# Reading an antibody interface with VirB7, side chain by side chain

Target sequence, the putative type IV secretion lipoprotein VirB7 from Xanthomonadaceae: MKKILMAATAAVLLSACAAGPGNADVEDALGRYVEEAGGADPVFEDLEVGKCEEASPGYACSVTGKLTVAMGRRTQTDDLVGTFVFDEVDGHWRVVGQR

Starting antibody Fv: VH: EVQLQQSGPELVKPGASVKMSCKASGYTGEWNFDHWVKQKPGQGLEWIGFILDILGIRKYNEKFKGKATLTSDKSSSTAYMELSSLTSKDSAVYYCARSIGEDDDTFYWGQGTTLTVSS VL: DVLMTQTPLSLPVSLGDQASISCRSSQSLDPDEVGNSLEWYLQKPGQSPKLLIYKEYDRASGVPDRFSGSGSGTDFTLKISRVEAEDLGVYYCFQVLSEQPTFGGGTKLEIK

A model of the two together, with the target as the first chain:
């Protein structure tokens, strides 16, 4: 009985270690962040989410990649290198800050 | 109507640093490319760089790396440029200019800040 | 880096004349898509620059139709069909295609 509960507790603890946003969550959050700010048609390439640390609120994660946005009829591509704070609000990850 | 108000003229000695400002009004959005341009007396325009603060993106003309540092304050809608290790070659009018949004075909220009570096 | 060479350095005209200002780039400015990478500015005496033409030949808001841009590749031209007094000043081309945007040296449009 107690040994079975300890094994189930260990499985629950392993599930609780899946914290913070994944790559797809970060891409969606950054895309929305760019669009809400007024950036047009953001396209991310080679997006990688590095180490995340707990913040108050959410998680501060390093992010690298390339961002392309529309600028009138041309595009602008720049390296994206930064640390962003992500928080899960109403079931969706969003950018709530930048370090 | 977007308006850019730049800080007043500066008279400084060689070796000093100066930080000039460019305050925007009439636009409250966050998608702003704030450019800086140099013009020596009686001469043409030279692009220094831009800042896109919302993503922490700064891009510099190679000639101005180590000379110019671009920053901004989103809460006050103010862009800044700091020029370091000043020499007489840095004496010029410096303009800020802002482009806005995906379909904005207009650059808004400040009135310029005159920098005079003399011993 | 892309060098932008403007000619002439000074262009004396009479009011009502046509004026033609050339801008040449050291590298092709043709993008693969609809837009282009060349802009034209006018700086009147004592004023900051103002955008006239973007994307090679699109007039900025409020710019009269006597201004037109043309060209492609490395050779670009700004034309003023009938010069008016308010057109006097220094004209600059500006390329935004490369990692290092650059201005041309300027062309002063002045009365003979």
């Amino acid at each position: 009985m107690k040994k079975i509960l300890m094994a189930a507790t260990a499985a629950v603890l392993l599930s609780a270690c899946a914290a913070g946003p994944g790559n797809a969550d970060v891409e969606d959050a950054l895309g929305r962040y760019v669009e809400e700010a007024g950036g047009a048609d953001p396209v991310f390439e080679d997006l990688e989410v590095g180490k995340c640390e707990e913040a108050s609120p959410g998680y501060a994660c390093s992010v690298t990649g390339k961002l392309t946005v529309a600028m009138g009829r041309r595009t602008q591509t720049d390296d994206l290198v930064g640390t962003f704070v992500f928080d899960e609000v109403d079931g969706h990850w969003r950018v709530v800050g930048q370090r | 109507e977007v308006q850019l108000q730049q800080s007043g003229p500066e008279l400084v000695k060689p070796g000093a640093s100066v930080k000039m400002s460019c305050k925007a009004s009439g636009y409250t959005g966050e998608w702003n490319f704030d450019h800086w341009v140099k013009q020596k007396p009686g001469q043409g325009l030279e692009w220094i760089g831009f800042i896109l603060d919302i993503l922490g993106i700064r891009k510099y003309n190679e000639k101005f790396k180590g000379k110019a540092t671009l920053t901004s304050d989103k809460s006050s809608s103010t862009a800044y440029m700091e020029l370091s290790s000043l020499t007489s070659k840095d004496s010029a009018v410096y303009y800020c200019a802002r482009s806005i949004g995906e379909d904005d075909d207009t650059f808004y220009w400040g009135q310029g800040t005159t920098l005079t570096v003399s011993s | 880096d892309v060098l932008m060479t403007q000619t002439p350095l000074s262009l004396p005209v009479s009011l009502g004349d046509q004026a033609s200002i050339s801008c040449r780039s050291s590298q092709s400015l043709d993008p693969d898509e609809v837009g282009n990478s060349l802009e034209w500015y006018l700086q009147k005496p004592g004023q900051s620059p103002k955008l006239l033409i973007y994307k090679e030949y699109d007039r900025a808001s409020g710019v009269p139709d006597r201004f037109s841009g043309s060209g492609s590749g490395t050779d670009f031209t700004l034309k003023i069909s009938r010069v008016e007094a308010e057109d006097l000043g220094v004209y600059y081309c500006f390329q935004v295609l490369s990692e290092q945007p650059t201005f041309g040296g300027g062309t002063k449009l002045e009365i003979k």

The site includes a target helix bearing Tyr33, Val34 and Ala37, followed by a glycine-rich loop. Nearby strands present hydrophobic Val69, Met71, Leu80 and Phe84, while Arg73, Arg74, Gln76, Asp78 and Gln98 supply polar and charged groups.

Antibody residues carry H: (heavy) or L: (light), and unprefixed residues belong to the target. Numbering runs sequentially along each chain. All structures and effects on binding are computed, not measured. Each candidate is compared with the parent sequence, the best design up to that point.

## CDR-H1 and the end of the helix

The first candidate combines H:W31F and L:S37L. H:Trp31 rests on target Val34, Ala37, Gly38, Gly39 and Val69, whereas L:Ser37 in CDR-L1 has no lasting target contact.

Predicted affinity goes up, and this becomes the parent sequence. H:Phe31 keeps the same neighbors, and both it and H:Glu30 gain backbone hydrogen bonds with Ala37. H:Phe33 now reaches Gln76, and H:Ile57 reaches Leu80. The smaller ring may let the loop settle against the helix. L:Leu37 makes no steady contact, but an indirect contribution remains possible.

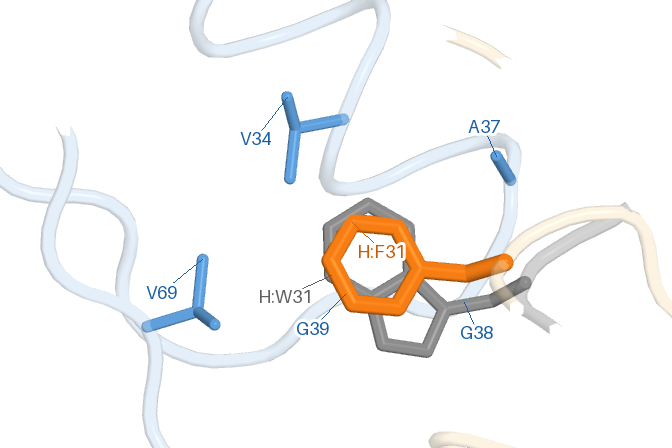
H:W31F beside target Val34, Ala37 and Val69, with the old side chain gray, the new one orange and target residues blue. Dashes in these pictures mark polar contacts in a single prediction; the description keeps to bonds found in a majority of the models.

## CDR-H2 and the surrounding strands

Next come H:G56Y and H:F107L. H:Gly56 in CDR-H2 grazes target Gln98, and H:Phe107 in CDR-H3 grazes Arg74.

This variant is predicted to bind worse, so the parent sequence stays. H:Tyr56 lies against Gln98 and Arg99 and hydrogen-bonds to the Arg99 backbone, while H:Leu107 loses touch with the target. The backbone hydrogen bond from H:Leu55 to Gln98 disappears, as does a salt bridge between L:Asp58 and Arg73. These losses may outweigh what the tyrosine adds.

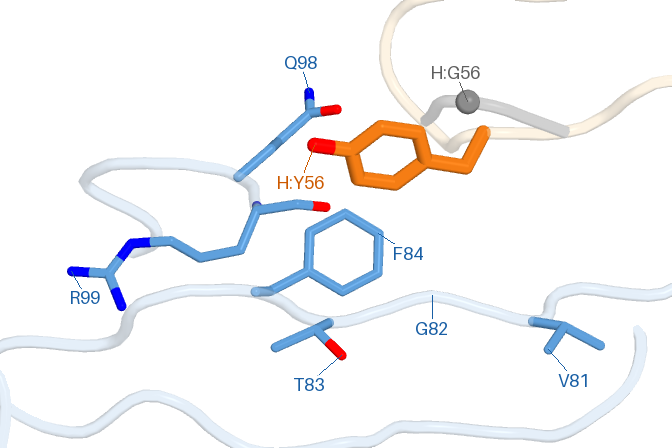
H:G56Y near target Phe84, Gln98 and Arg99.

H:I57T and L:K55N shorten two side chains. H:Ile57 sits against target Asp78 and Leu80, and L:Lys55 in CDR-L2 lies along Arg73.

The modeled complex suggests looser binding, and the pair is dropped. H:Thr57 retains only Leu80, and L:Asn55 scarcely reaches Arg73. H:Phe50 picks up Gln76, but H:Ile54 loses its backbone hydrogen bond to target Tyr33. Reduced packing at either changed position could be responsible.

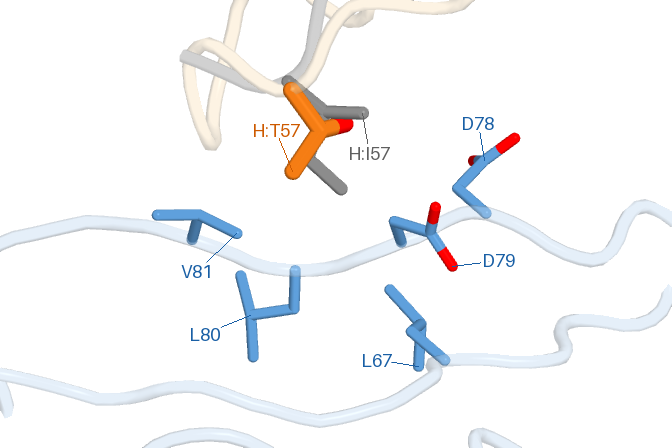
H:I57T near target Leu67, Asp78 and Leu80.

H:I57F puts a ring in place of that same isoleucine. It comes with H:D104E, which lengthens a CDR-H3 residue that brushes target Met71, Gly72 and Arg73.

The prediction marks this pair as strongly affinity-reducing. H:Phe57 adds Leu67 to its contacts, but H:Glu104 has no steady partner, and the H:Glu30 bond to Ala37 is lost. A rigid ring might shift how the antibody sits, though the contacts do not explain so large a drop.

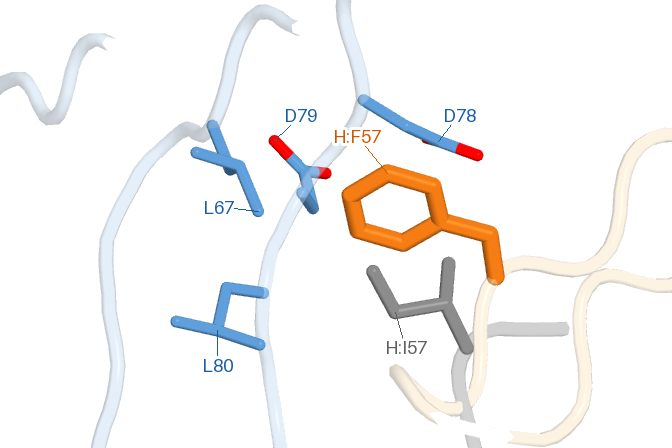
H:I57F with target Leu67, Asp78 and Leu80.

H:I54L and H:L55Q alter adjacent CDR-H2 residues. H:Ile54 contacts target Tyr33 and Ala37, with a backbone hydrogen bond to the tyrosine. H:Leu55 nestles among target Tyr33, Val34 and Phe84 and has its backbone bond to Gln98.

Computationally, this candidate binds far less favorably than the parent sequence. Its placement is too uncertain for new contacts to be read. A plausible cause is the polar glutamine, whose amide would give up water to enter a largely hydrophobic patch.

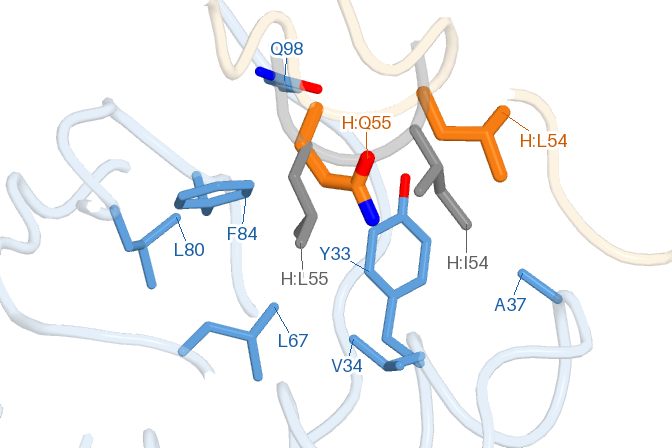
H:L55Q and H:I54L, laid onto the parent's pose, near target Tyr33, Val34 and Phe84.

## Around the target's charged residues

The next candidate carries H:K59H and H:S99E. In the parent sequence, H:Lys59 only skims target Asp78, and H:Ser99 in CDR-H3 skims Met71.

Predicted affinity stays about the same, and neither change is kept. H:His59 hydrogen-bonds to Asp78, and H:Glu99 contacts Met71 and forms salt bridges with Arg73 and Arg74. Some packing is gained elsewhere, but the H:Glu30 bond to Ala37 and the L:Asp58 bridge to Arg73 vanish. The new polar interactions may merely repay these losses and the cost of shedding water.

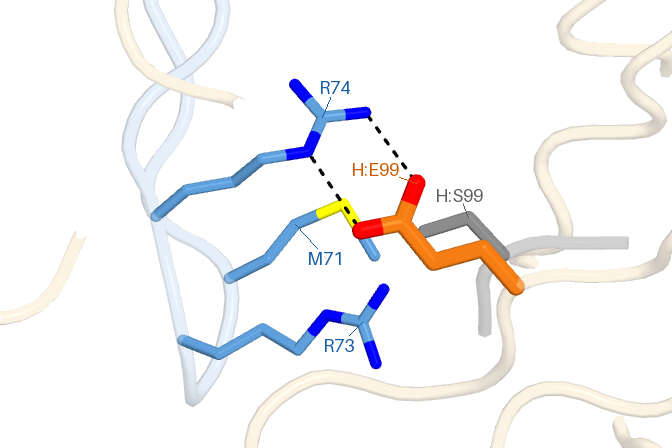
H:S99E with target Met71, Arg73 and Arg74.

H:G56I and L:K55Q replace the glycine near target Gln98 and the lysine lying along Arg73.

The variant is expected to bind worse than the parent sequence. H:Ile56 presses on Gln98, while L:Gln55 contacts both arginines and hydrogen-bonds to the Arg73 backbone. As with H:G56Y, the H:Leu55 backbone bond to Gln98 is lost, suggesting that a side chain at H:56 disturbs the loop.

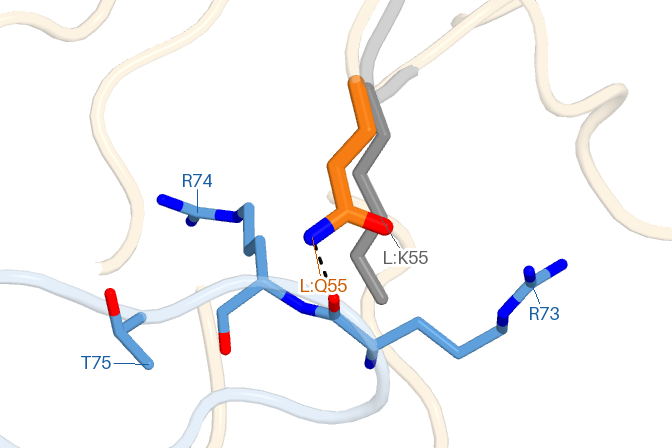
L:K55Q near target Arg73, Arg74 and Thr75, with the parent laid onto the new pose.

H:F50S and H:I57L change two CDR-H2 residues that rest on target Asp78, with the isoleucine also touching Leu80.

The modeled complex suggests essentially unchanged binding, so the parent sequence stands. H:Ser50 only grazes Gln76, while H:Leu57 keeps both contacts and adds Leu67. H:Phe31 gains Met71, and H:Lys59 bonds to the Thr77 backbone. Along the helix, H:Glu30 and H:Ile54 lose their backbone bonds and H:Leu55 leaves Val34. Gains on the strands seem to balance losses on the helix.

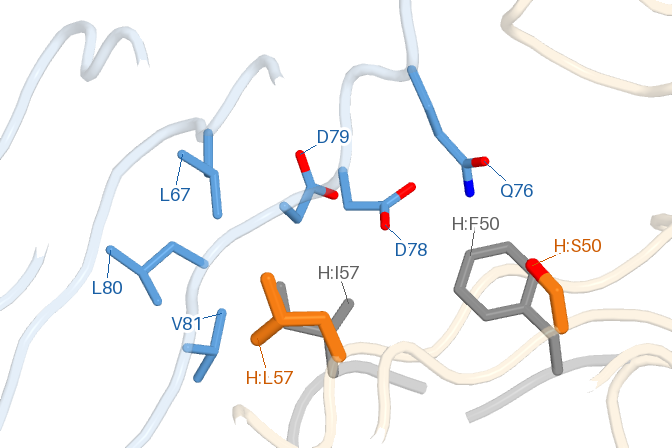
H:I57L and H:F50S near target Leu67, Gln76, Asp78 and Leu80.

## The helix face and the Met71 region

H:I54F enlarges the residue that meets target Tyr33 and Ala37, and H:S99N replaces the serine beside Met71.

The pair is computed to be affinity-neutral and is not carried forward. H:Phe54 keeps the helix packing without the backbone hydrogen bond. H:Asn99 contacts Met71 and bonds to Arg74, while H:Ile57 loses Leu80. This looks like another even exchange.

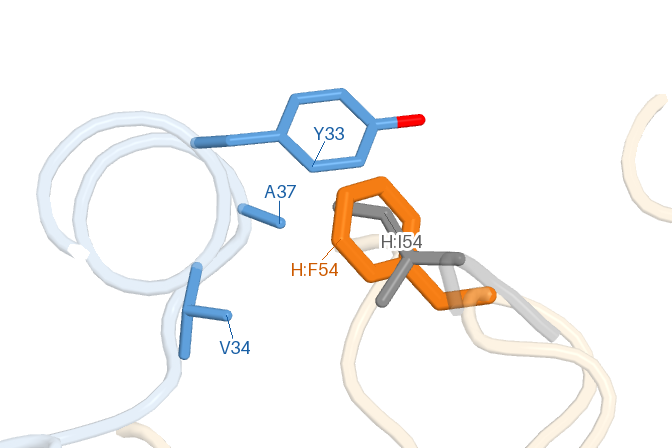
H:I54F with target Tyr33, Val34 and Ala37.

H:I54V trims the same helix-facing isoleucine, and H:K59S shortens the lysine that skims target Asp78.

In the calculation, binding compares unfavorably with the parent sequence. H:Val54 preserves the isoleucine's contacts, H:Ser59 has no lasting partner, and L:Leu37 gains Arg74. These contacts offer no clear explanation for the decline.

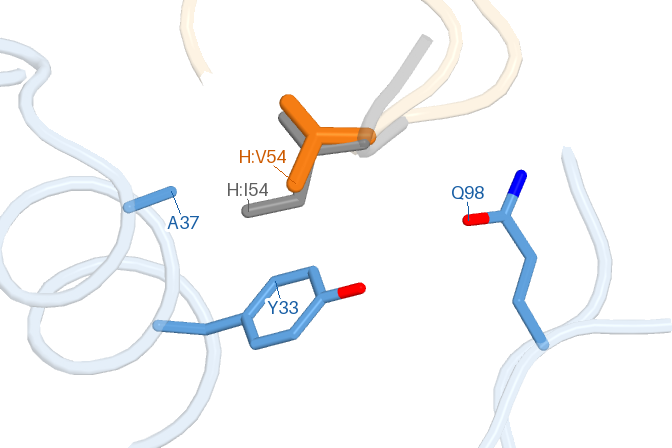
H:I54V with target Tyr33, Ala37 and Gln98.

H:I54F returns, now with H:L55S. Both original residues touch target Tyr33, and the leucine also meets Val34 and Phe84.

Predicted affinity falls sharply, and no reliable binding geometry emerges. Because H:I54F is tolerated alongside H:S99N, suspicion falls on H:L55S. Together with the glutamine result, this suggests that H:55 needs a hydrophobic side chain.

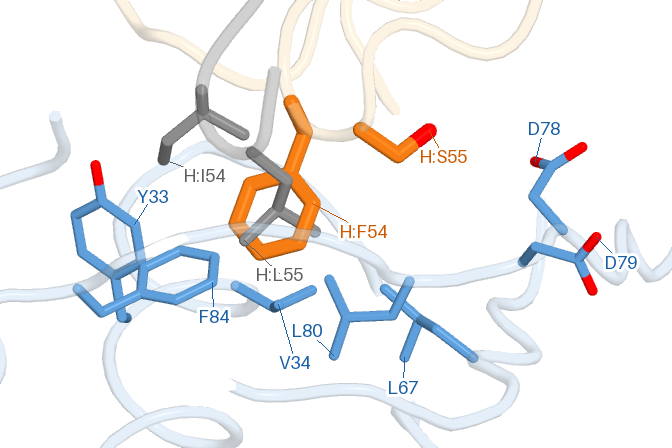
H:I54F and H:L55S near target Tyr33, Val34, Leu80 and Phe84.

H:S99A and H:D104A remove polar groups from CDR-H3. Both original residues lightly touch target Met71, and the aspartate also brushes Gly72 and Arg73.

The variant is predicted to bind about as well, and the parent sequence is retained. Both alanines remain marginal contacts, so these side chains probably contribute little. The H:Leu55 bond to Gln98 also disappears here, which makes its loss alone an unlikely explanation for the H:Gly56 results.

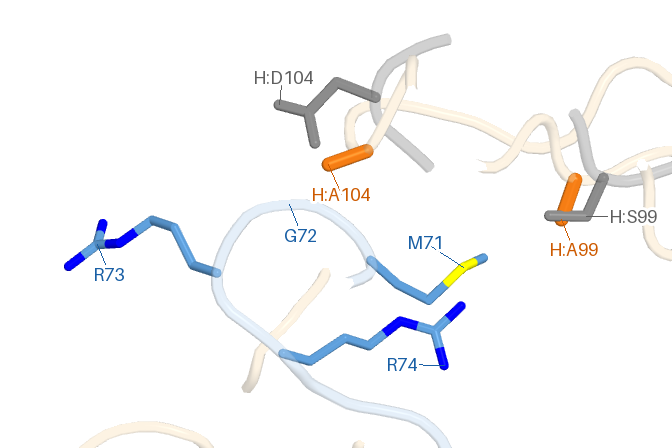
H:D104A and H:S99A near target Met71, Gly72, Arg73 and Arg74.

## CDR-H1 and its neighboring loops

H:F31L replaces the ring spanning target Val34, Ala37, Gly38, Gly39 and Val69, while H:G56D adds a charge at the glycine near Gln98.

The model points to much looser binding, and the pair is discarded. H:Leu31 keeps its packing and backbone bond with Ala37 and reaches Met71, but loses both valines and both glycines. H:Asp56 still hardly meets Gln98, and the L:Asp58 bridge to Arg73 breaks. Losing a flat ring and losing glycine's backbone freedom may both matter.

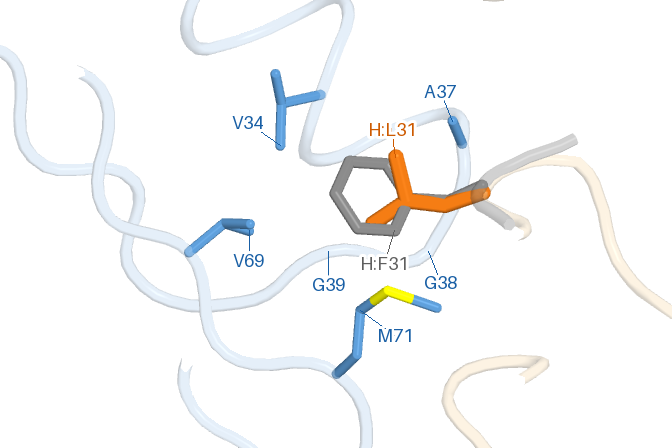
H:F31L with target Val34, Ala37, Val69 and Met71.

H:F33Y adds a hydroxyl to the CDR-H1 ring lying on target Met71 and Gln76. H:E102K reverses the charge of a CDR-H3 residue that grazes Gly38.

The prediction marks the pair as affinity-enhancing, and it becomes the new parent sequence. H:Tyr33 keeps the ring's contacts and adds packing and a hydrogen bond with Asp78. H:Lys102 only brushes Gly72. A hydrogen bond gained without sacrificing packing is the likely benefit, although the charge reversal may also contribute.

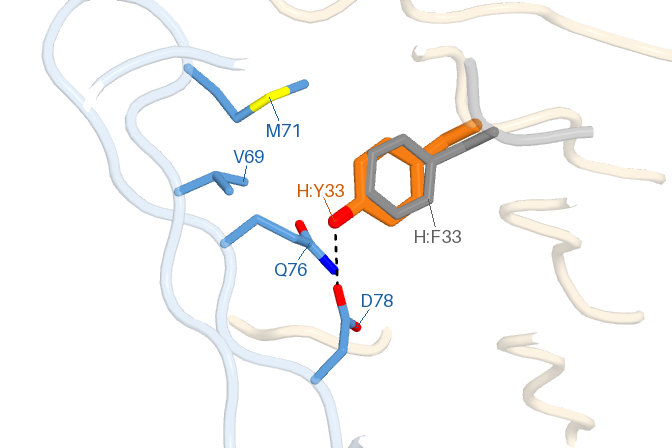
H:F33Y with target Met71, Gln76 and Asp78.

H:E30D shortens the residue whose backbone bonds to target Ala37, and H:G56L replaces the glycine beside Gln98.

Computed binding is less favorable than for the new parent sequence, so neither change is kept. H:Asp30 retains the bond and rests against Ala37, and H:Leu56 contacts Gln98. Added contacts do not explain the decline, but it fits the idea that this loop needs a conformation best reached with glycine.

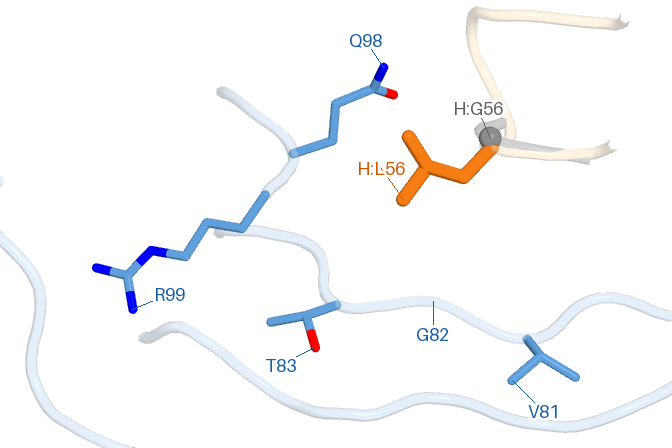
H:G56L near target Thr83, Gln98 and Arg99.

## The interface as a whole

The best design carries H:W31F, H:F33Y, H:E102K and L:S37L. It is predicted to bind far better than the starting antibody, with a confidently modeled interface.

Final sequence: VH: EVQLQQSGPELVKPGASVKMSCKASGYTGEFNYDHWVKQKPGQGLEWIGFILDILGIRKYNEKFKGKATLTSDKSSSTAYMELSSLTSKDSAVYYCARSIGKDDDTFYWGQGTTLTVSS VL: DVLMTQTPLSLPVSLGDQASISCRSSQSLDPDEVGNLLEWYLQKPGQSPKLLIYKEYDRASGVPDRFSGSGSGTDFTLKISRVEAEDLGVYYCFQVLSEQPTFGGGTKLEIK

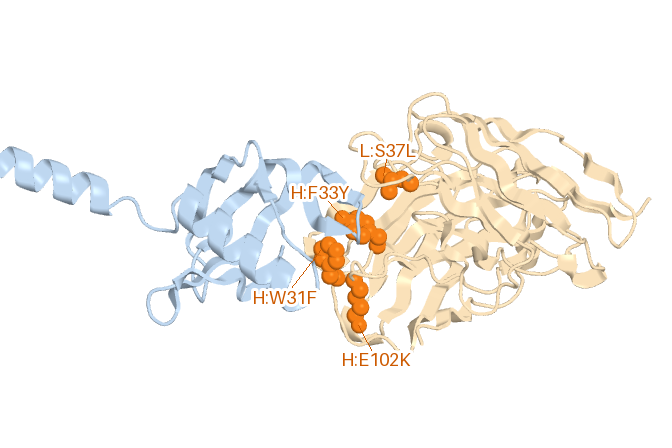
The final complex, with the target pale blue, the antibody pale orange and side chains that differ from the start as orange spheres.

The predictions favor an interface carried by CDR-H1 and CDR-H2, although paired changes make each positional preference an inference. They favor phenylalanine at H:31 over the end of the helix, and tyrosine at H:33 to cover Met71 and bond to Asp78. In CDR-H2 they favor leucine at H:55 against target Tyr33, Val34, Leu80 and Phe84, supported by a sizable hydrophobic residue at H:54, glycine at H:56 and isoleucine or leucine at H:57. At the target's basic edge, the final model has H:Asp105 forming a salt bridge with Arg74, L:Leu37 resting on that arginine and L:Lys55 lying along Arg73.

The predictions disfavor candidates that make H:55 polar, replace H:Gly56, remove the ring at H:31, put threonine or phenylalanine at H:57, or shorten L:Lys55. Extra polar contacts from H:99 bring no clear computed gain. This target appears to reward modest changes that add a hydrogen bond while preserving the hydrophobic packing.